# Side-chain replacements in a minibinder against a cyclic nucleotide-binding domain protein

The target was a cyclic nucleotide-binding domain-containing protein from Hyphomicrobiales.

Target sequence: MTLEEDIDLFRQVPLLADFTDEQLRLLAFGSEDRVLAAGTVLFEAGDRGSTAYLVGSGRIELRSADDRQLLAMVKPGALIGETALMTETVCQNRAVAGEETEIVQIRRSLFRRILREYPDLAVRIYQSYADRLKGTIRDLNRVRDSLVAIDPEAGEPFTDSLGEDG

Starting binder sequence: EEEEEEEERELLRELLKAMDKVIEKLDKGLRRPKEAAERYLEDPDDDFEDFIEGLVLLARFLPDDIQDLIDFFDEAVERFRRRRRR

Folding the sequences together gives this model.
């Protein structure tokens, strides 16, 4: 893939959505393109992760360590190993190319260097993560409130104001 | 019959208790990253590693399974609603 093709691919990734054109060019320049044949193992469960992988074409299958279960399919535009860009991780799954697959490899050292050079970008990424977690909390509270409404006595004794109506 | 209603209520209490623990853990997970981000804005040169640790903490509190957990709870709500309607 060309530099411009890598940049276009990066624009599809939510984590990279707040990068400017200059920042995307830095990321693309320091990244590595690879073509994987079908059946190629990208990483095993237990491997140390220092690289994220962005799927450009084809697909990556995330499988259990014993290869018995297909856990997920990673399609073009999706990033594998987002946390590995920030800190050392241990791969929890086996990753295998399900067909001929093009990927872009992004090293943690490059990603951290860009964040260090651009503090405003780093803060926007923090805000995006924090907003996602707040959304998750809101969804859980919605479901909790729904359960309480079914039987208020199961929640708080103070909220038991209506009898059970069958 | 009254035994069935009490068993259902006890199960619902345990479910609500488990949900409250998850919610509390996620709420607490927001605090340190926010403080680290605020310090980073004040002094980016000195606080980058603490900022990164905050991002890692947030990323770990966004587990891949959280949507499955929400879906499980939503299905539990629908099961309880059907039983109550008879």

Binding was never measured; all structures and outcomes described here were computed predictions.

Trial 1. A37Y put an aromatic ring in binder helix 1, where alanine had rested against target Y126. The variant was predicted to gain affinity and became the incumbent, the design on which further replacements were made. The tyrosine reached target V123 as well as Y126, although binder L41 and P44 lost their respective contacts with target V123 and P119. The ring probably covered this hydrophobic patch more fully than a methyl group could.

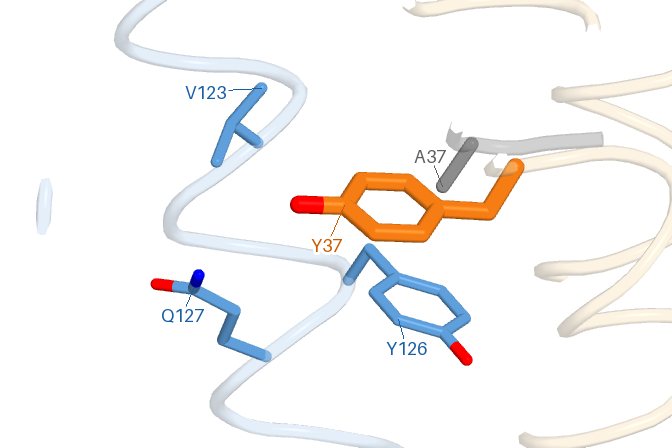
A37Y, with the old side chain in gray, the new one in orange, and target V123, Y126 and Q127 in blue. Each close-up shows one of several predicted models, with close polar atoms joined by dashes; the text follows the consensus of the predictions, so the two can differ.

Trial 2. I52M replaced a branched side chain in helix 2 that had touched target M86. The change was computed to be neutral for binding and was not kept. Methionine extended to target F111, R112 and L115 while retaining M86, and binder R84 gained a hydrogen bond to the backbone of target I150. The cost of ordering a more flexible chain may have offset the wider contact.

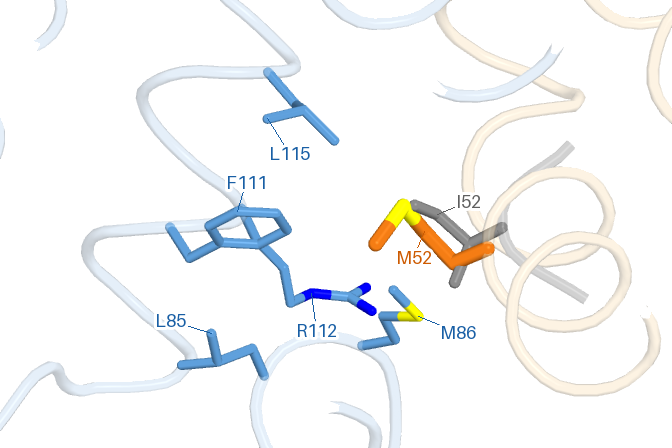
I52M beside target M86, F111, R112 and L115.

Trial 3. L62M altered a helix 2 leucine that had nestled against target Y129, R132 and L133. The replacement left predicted affinity about the same, and leucine stayed. Methionine only grazed target R132, while binder L12 gained contact with target L147. The contacts did not make clear why the loss of local packing cost so little.

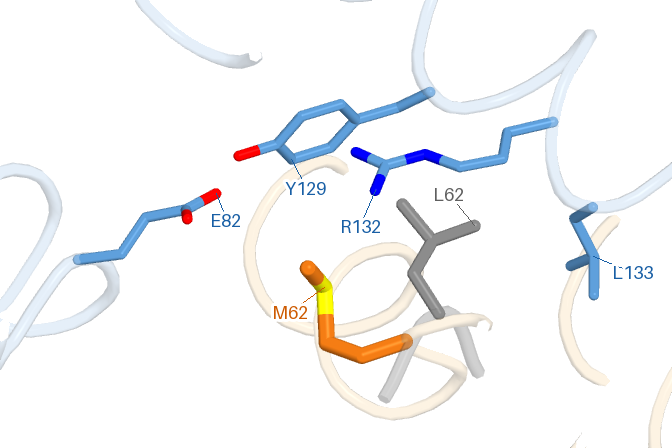
L62M near target Y129, R132 and L133.

Trial 4. F51L removed a helix 2 aromatic ring that had lain against target A122 and Y126. Its modelled effect on binding was unfavorable, so the incumbent stood. Leucine touched the same residues, and the backbone of binder P33 and K34 gained hydrogen bonds to target Y126. However, binder Y40 parted from target A122, and binder F48 from target R112. The larger ring may have supported the packing of its aromatic neighbors.

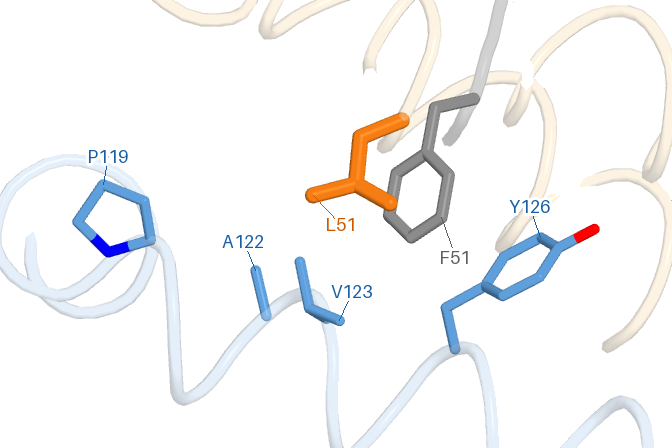
F51L with target P119, A122, V123 and Y126.

Trial 5. E6R reversed a charge early in helix 1, where glutamate had made no lasting contact with the target. The predicted verdict was neutral, and the replacement was dropped. Arginine merely brushed target D165, probably too loosely to form a useful salt bridge. New hydrogen bonds from binder R13 and R84 to the target backbone brought no evident benefit.

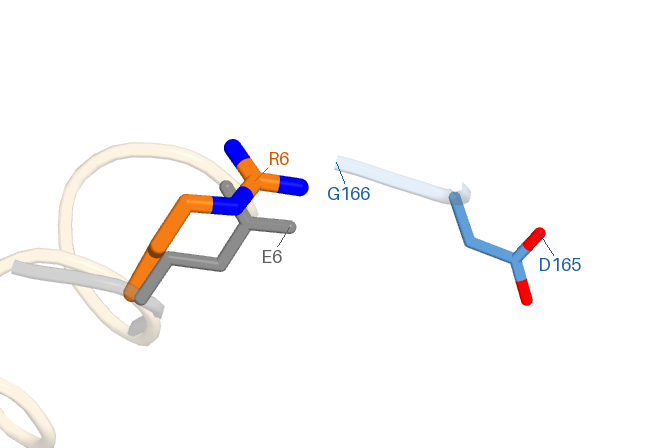
E6R near target D165 and G166.

Trial 6. Y37Q/F48L/E49R changed helices 1 and 2 together. Binder Y37 had contacted target V123 and Y126, F48 had lain against target R112, L115 and R116, and E49 had formed salt bridges with those arginines. The variant was predicted to bind far more weakly and was discarded. It could not be placed reliably on the target, so its contacts were unknown. Lost aromatic packing and a positive charge facing the target arginines were both plausible causes, but the trial did not separate them.

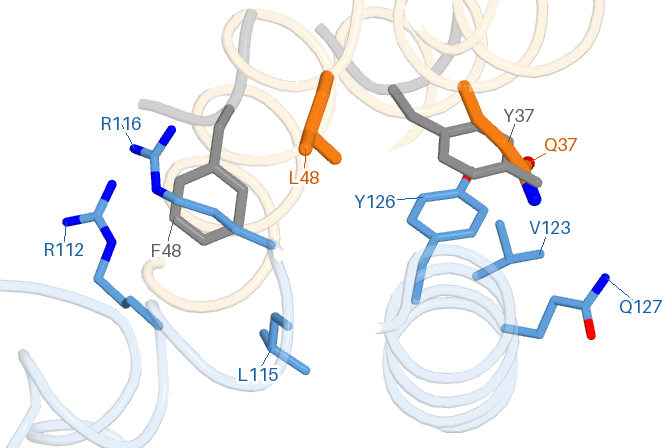
Y37Q and F48L with target R112, L115, R116, V123 and Y126.

Trial 7. R13G removed a helix 1 side chain that had leaned on target A154. In the model, the change neither helped nor hurt binding, and arginine was retained. Glycine made only a glancing contact with target A154. The arginine's packing therefore seemed to contribute little, and the helix apparently tolerated a residue that usually destabilizes helices.

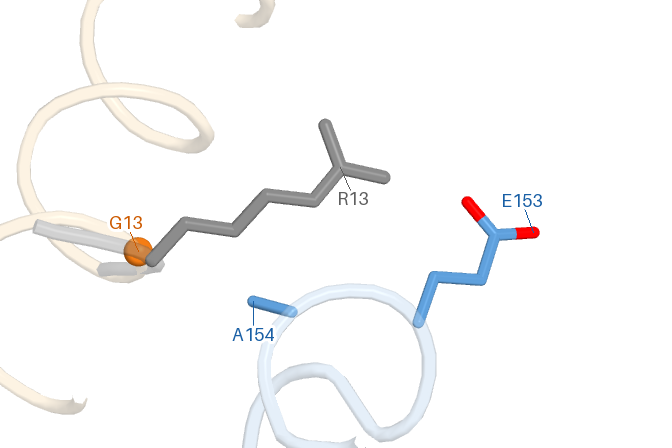
R13G beside target E153 and A154.

Trial 8. F80M exchanged a helix 3 ring, which had touched target I150, for a flexible chain. The replacement was neutral with respect to computed affinity and was not adopted. Methionine still met target I150, and binder L12 gained contact with target L147. The position appeared to be served equally well by either hydrophobic side chain.

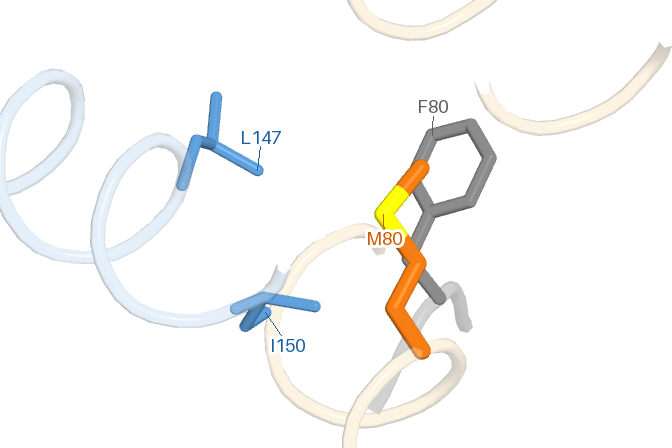
F80M beside target L147 and I150.

Trial 9. M19I/P33A/P63Q replaced a methionine and two prolines. In helix 1, M19 had contacted target V143 and R144, and P33 had skimmed target Y126; in helix 2, P63 had no stable partner. The predicted effect on binding was favorable, and the variant became the incumbent. Binder I19 added target L140 to the methionine's contacts, A33 still only skimmed target Y126, and Q63 formed a hydrogen bond to target T83. Elsewhere, binder V77 reached target I150, while F48 and F73 lost target R112 and L140, respectively. Better hydrophobic fit, the new polar contact and more regular helices without proline could each have contributed, but no replacement was tested alone.

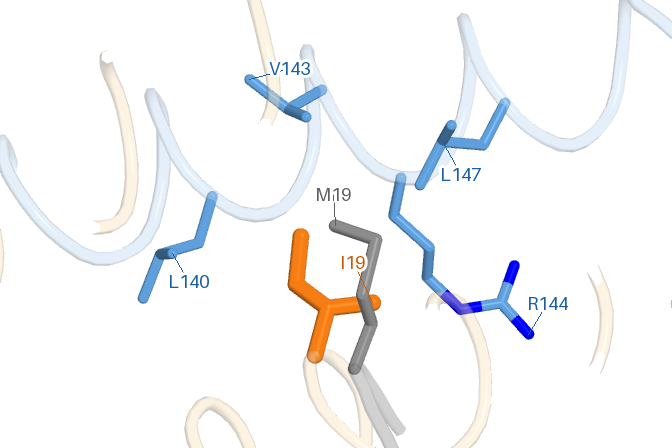
M19I among target L140, V143, R144 and L147.

Trial 10. E6R was tried on the new incumbent, in which the glutamate again lacked a steady target contact. The computed verdict was no appreciable change, and glutamate stayed. Arginine found no lasting partner either. Together with trial 5, this suggested that the position lay too far outside the interface for its charge to matter.

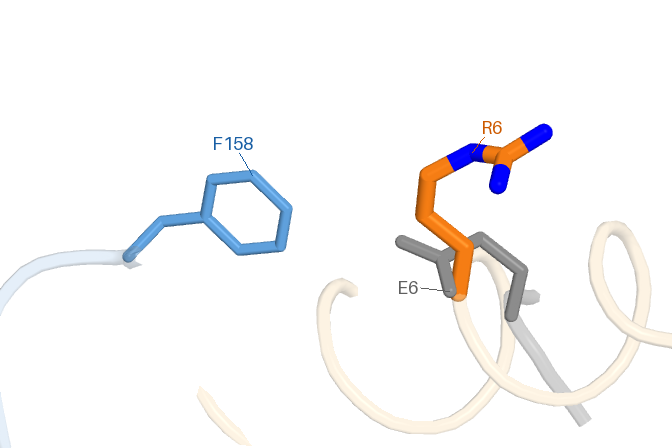
E6R with target F158.

Trial 11. Y40W enlarged a helix 1 aromatic residue that had rested on target A122. The variant was expected to keep roughly the incumbent's affinity and was not carried forward. Tryptophan spread across target P119, A122 and V123. Unlike the alanine in trial 1, the original residue was already large, so it may have supplied most of the useful burial.

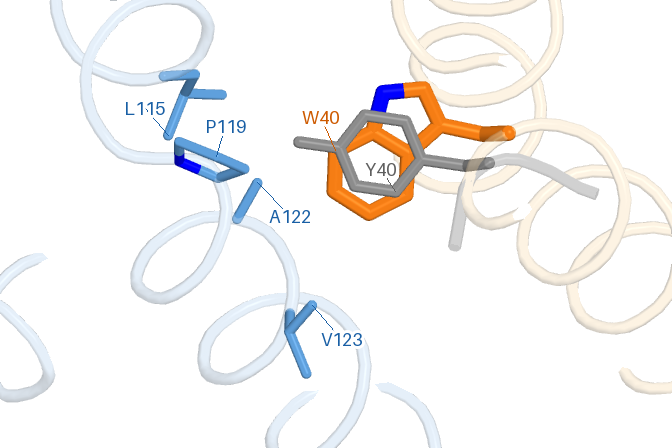
Y40W with target L115, P119, A122 and V123.

Trial 12. D50E lengthened an acidic side chain in helix 2 that had no persistent contact with the target. The change was predicted to be neutral for binding, and the incumbent stood. Glutamate likewise stayed clear of the target, although binder R84 gained packing against target D151. Preserving the charge at a position outside the interface probably disturbed little.

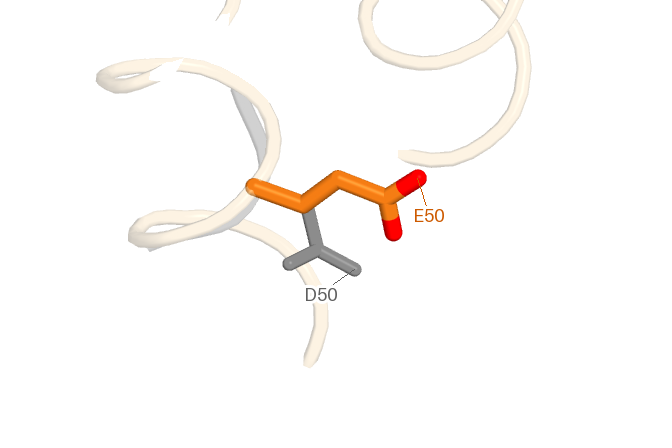
D50E, with no target residue close enough to be drawn.

Trial 13. R13E/A59S/R84A altered each helix. Binder R13 had touched target A154, and A59 had touched target Y129. Binder R84 had lain against target I150, hydrogen-bonded to its backbone and formed a salt bridge with target D151. Together the replacements left modelled affinity about unchanged and were not kept. Binder E13 and A84 made no steady contacts, whereas S59 retained target Y129 and added hydrogen bonds to target E82 and T83. Either gains and losses cancelled, or these polar interactions were worth little in competition with water.

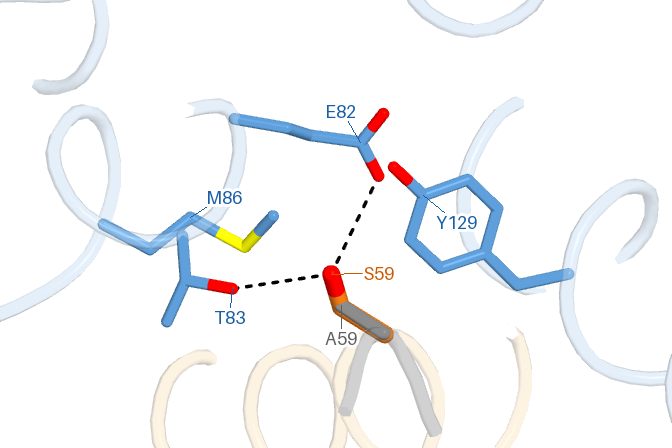
A59S among target E82, T83, M86 and Y129.

Trial 14. L16I/E53P/A59S combined the serine with two other replacements. Binder L16, in helix 1, had sat among target R144, L147, V148 and A154; in helix 2, E53 had no regular partner and A59 had met target Y129. The computed effect on binding was negligible, and the incumbent remained. Isoleucine preserved the leucine's contacts, serine added a hydrogen bond to target T83, and binder Y40 reached target P119. Proline stayed off the target, and the contacts did not explain why it was tolerated within a helix.

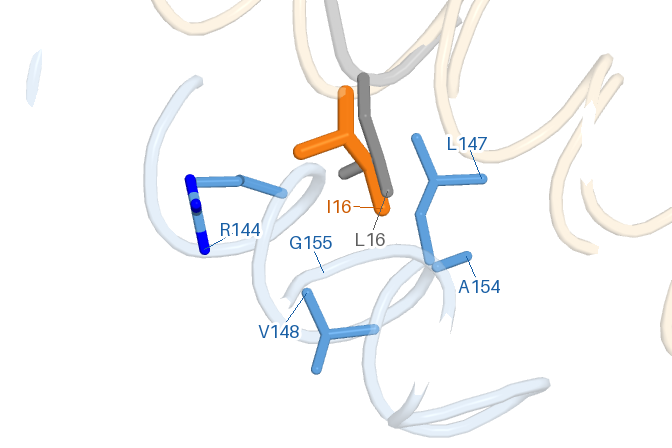
L16I among target R144, L147, V148 and A154.

Trial 15. I52M was revisited, with the helix 2 isoleucine still resting on target M86. The predicted verdict was again neutral, and isoleucine stayed. Methionine added target R112 and L115, and binder F48 and V56 gained target R112 and T83, respectively. Binder E49, however, lost its salt bridge to target R116, and Q63 its hydrogen bond to target T83. As in trial 2, a longer reach seemed to offer no net advantage.

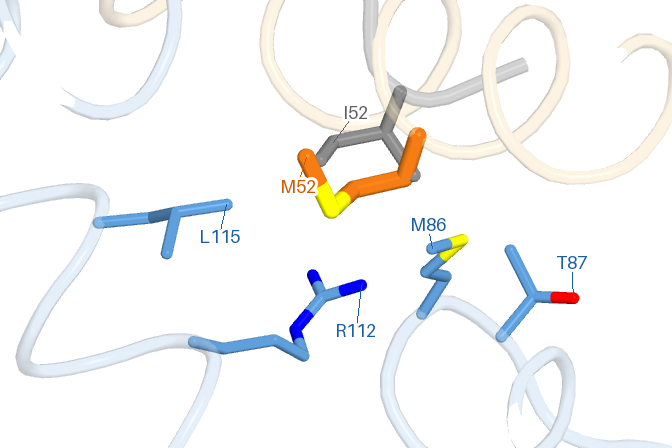
I52M beside target M86, T87, R112 and L115.

Trial 16. L16I/D45E/R84A included a change in the loop after helix 1, where D45 had lightly touched target R116. Binder L16 had contacted target R144, L147, V148 and A154, and R84 had engaged target I150 and D151. The variant was predicted to bind about as well as the incumbent and was set aside. Binder I16 and E45 behaved like their predecessors, while A84 lost the arginine's contacts and V77 parted from target I150. With no serine at position 59 to compensate, this strengthened the inference that binder R84 was dispensable.

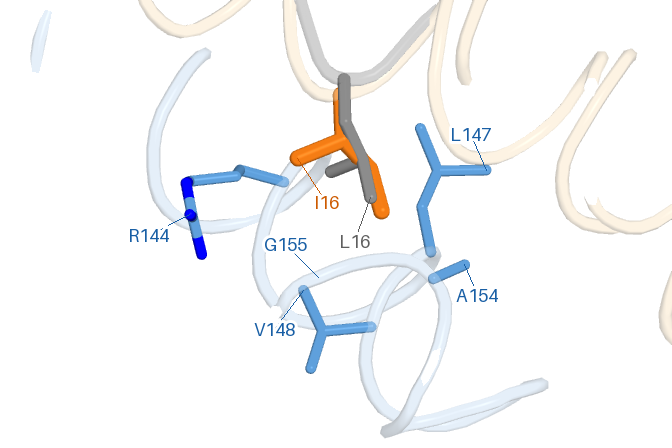
L16I with target R144, L147, V148, A154 and G155.

Trial 17. F48L/V56A/R60Q shortened three helix 2 side chains. Binder F48 had lain against target L115 and R116, V56 had covered target M86 and T87, and R60 had brushed target T83, T87, E88 and T89. The combined change hurt predicted binding and was rejected. Leucine kept only target R116, alanine retained the valine's partners, and glutamine grazed only target T83; binder Y40 also lost target A122. Thinner hydrophobic packing was a likely cause. F48L had also appeared in trial 6, which cast suspicion on it, but it was never isolated.

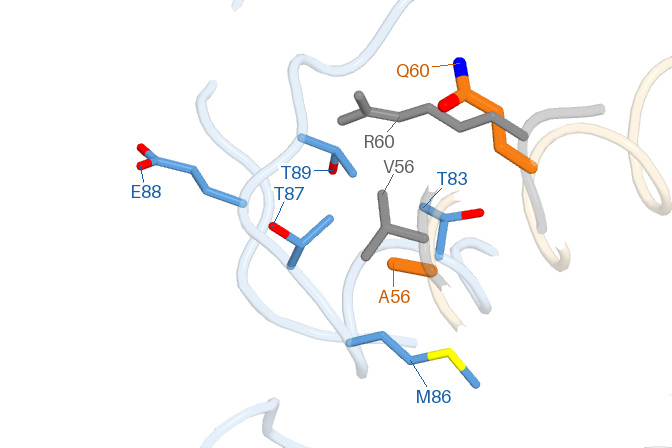
V56A and R60Q near target T83, M86, T87, E88 and T89.

Trial 18. A59S was made alone, adding a hydroxyl to the helix 2 alanine that had touched target Y129. The replacement was neutral for predicted affinity, and alanine stayed. Serine kept that contact and formed a hydrogen bond to target T83, which probably only repaid the cost of taking the hydroxyl out of water. It thus seemed unlikely that serine had masked substantial losses in trials 13 and 14.

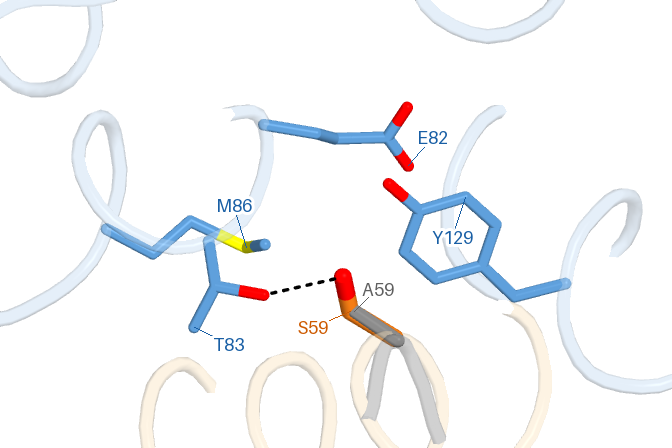
A59S beside target E82, T83, M86 and Y129.

The best design overall was the incumbent from trial 9, which carried M19I/P33A/A37Y/P63Q and was predicted to bind far better than the starting design.

Final binder sequence: EEEEEEEERELLRELLKAIDKVIEKLDKGLRRAKEAYERYLEDPDDDFEDFIEGLVLLARFLQDDIQDLIDFFDEAVERFRRRRRR

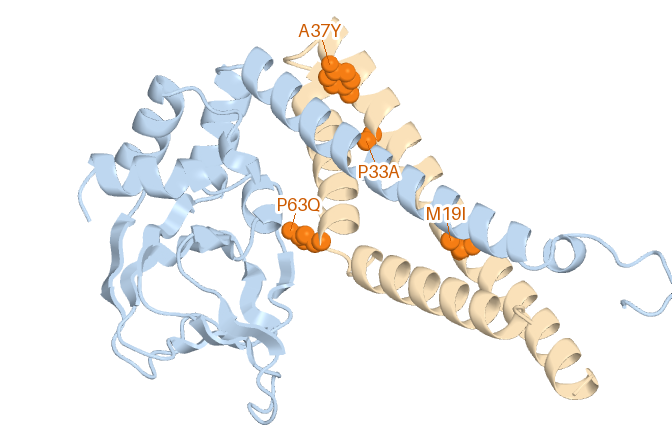
The final complex, with the target in pale blue, the binder in pale orange, and the side chains introduced by M19I/P33A/A37Y/P63Q as orange spheres.

Against this target, the predictions favored a long hydrophobic face with aromatic residues around target A122, V123 and Y126. The clearest evidence came from single replacements: tyrosine surpassed alanine at binder position 37, and phenylalanine surpassed leucine at 51. Isoleucine at 19, facing target L140, V143 and R144, was favored as a set with alanine at 33 and glutamine at 63 in place of prolines. Binder positions 16, 40, 52, 62 and 80 accepted similar hydrophobic side chains without predicted gain.

Other modelled contacts went untested. Binder I23, L26, L30, L55, L58, F61, I70, F73 and V77 extended the hydrophobic face, while the acidic D20 and D74 paired with target R144 and R142, respectively.

The predictions also favored keeping binder F48 and the acidic E49 opposite target R112, L115 and R116, and binder V56 and R60 near target T87, although that evidence came only from combined replacements. They argued against shrinking the aromatic side chains at 37 and 51 and, less certainly, against trimming helix 2 elsewhere or placing a positive charge at 49. Extra reach at binder positions 40 and 52, a hydrogen bond from 59 and a charge reversal at 6 brought no predicted benefit.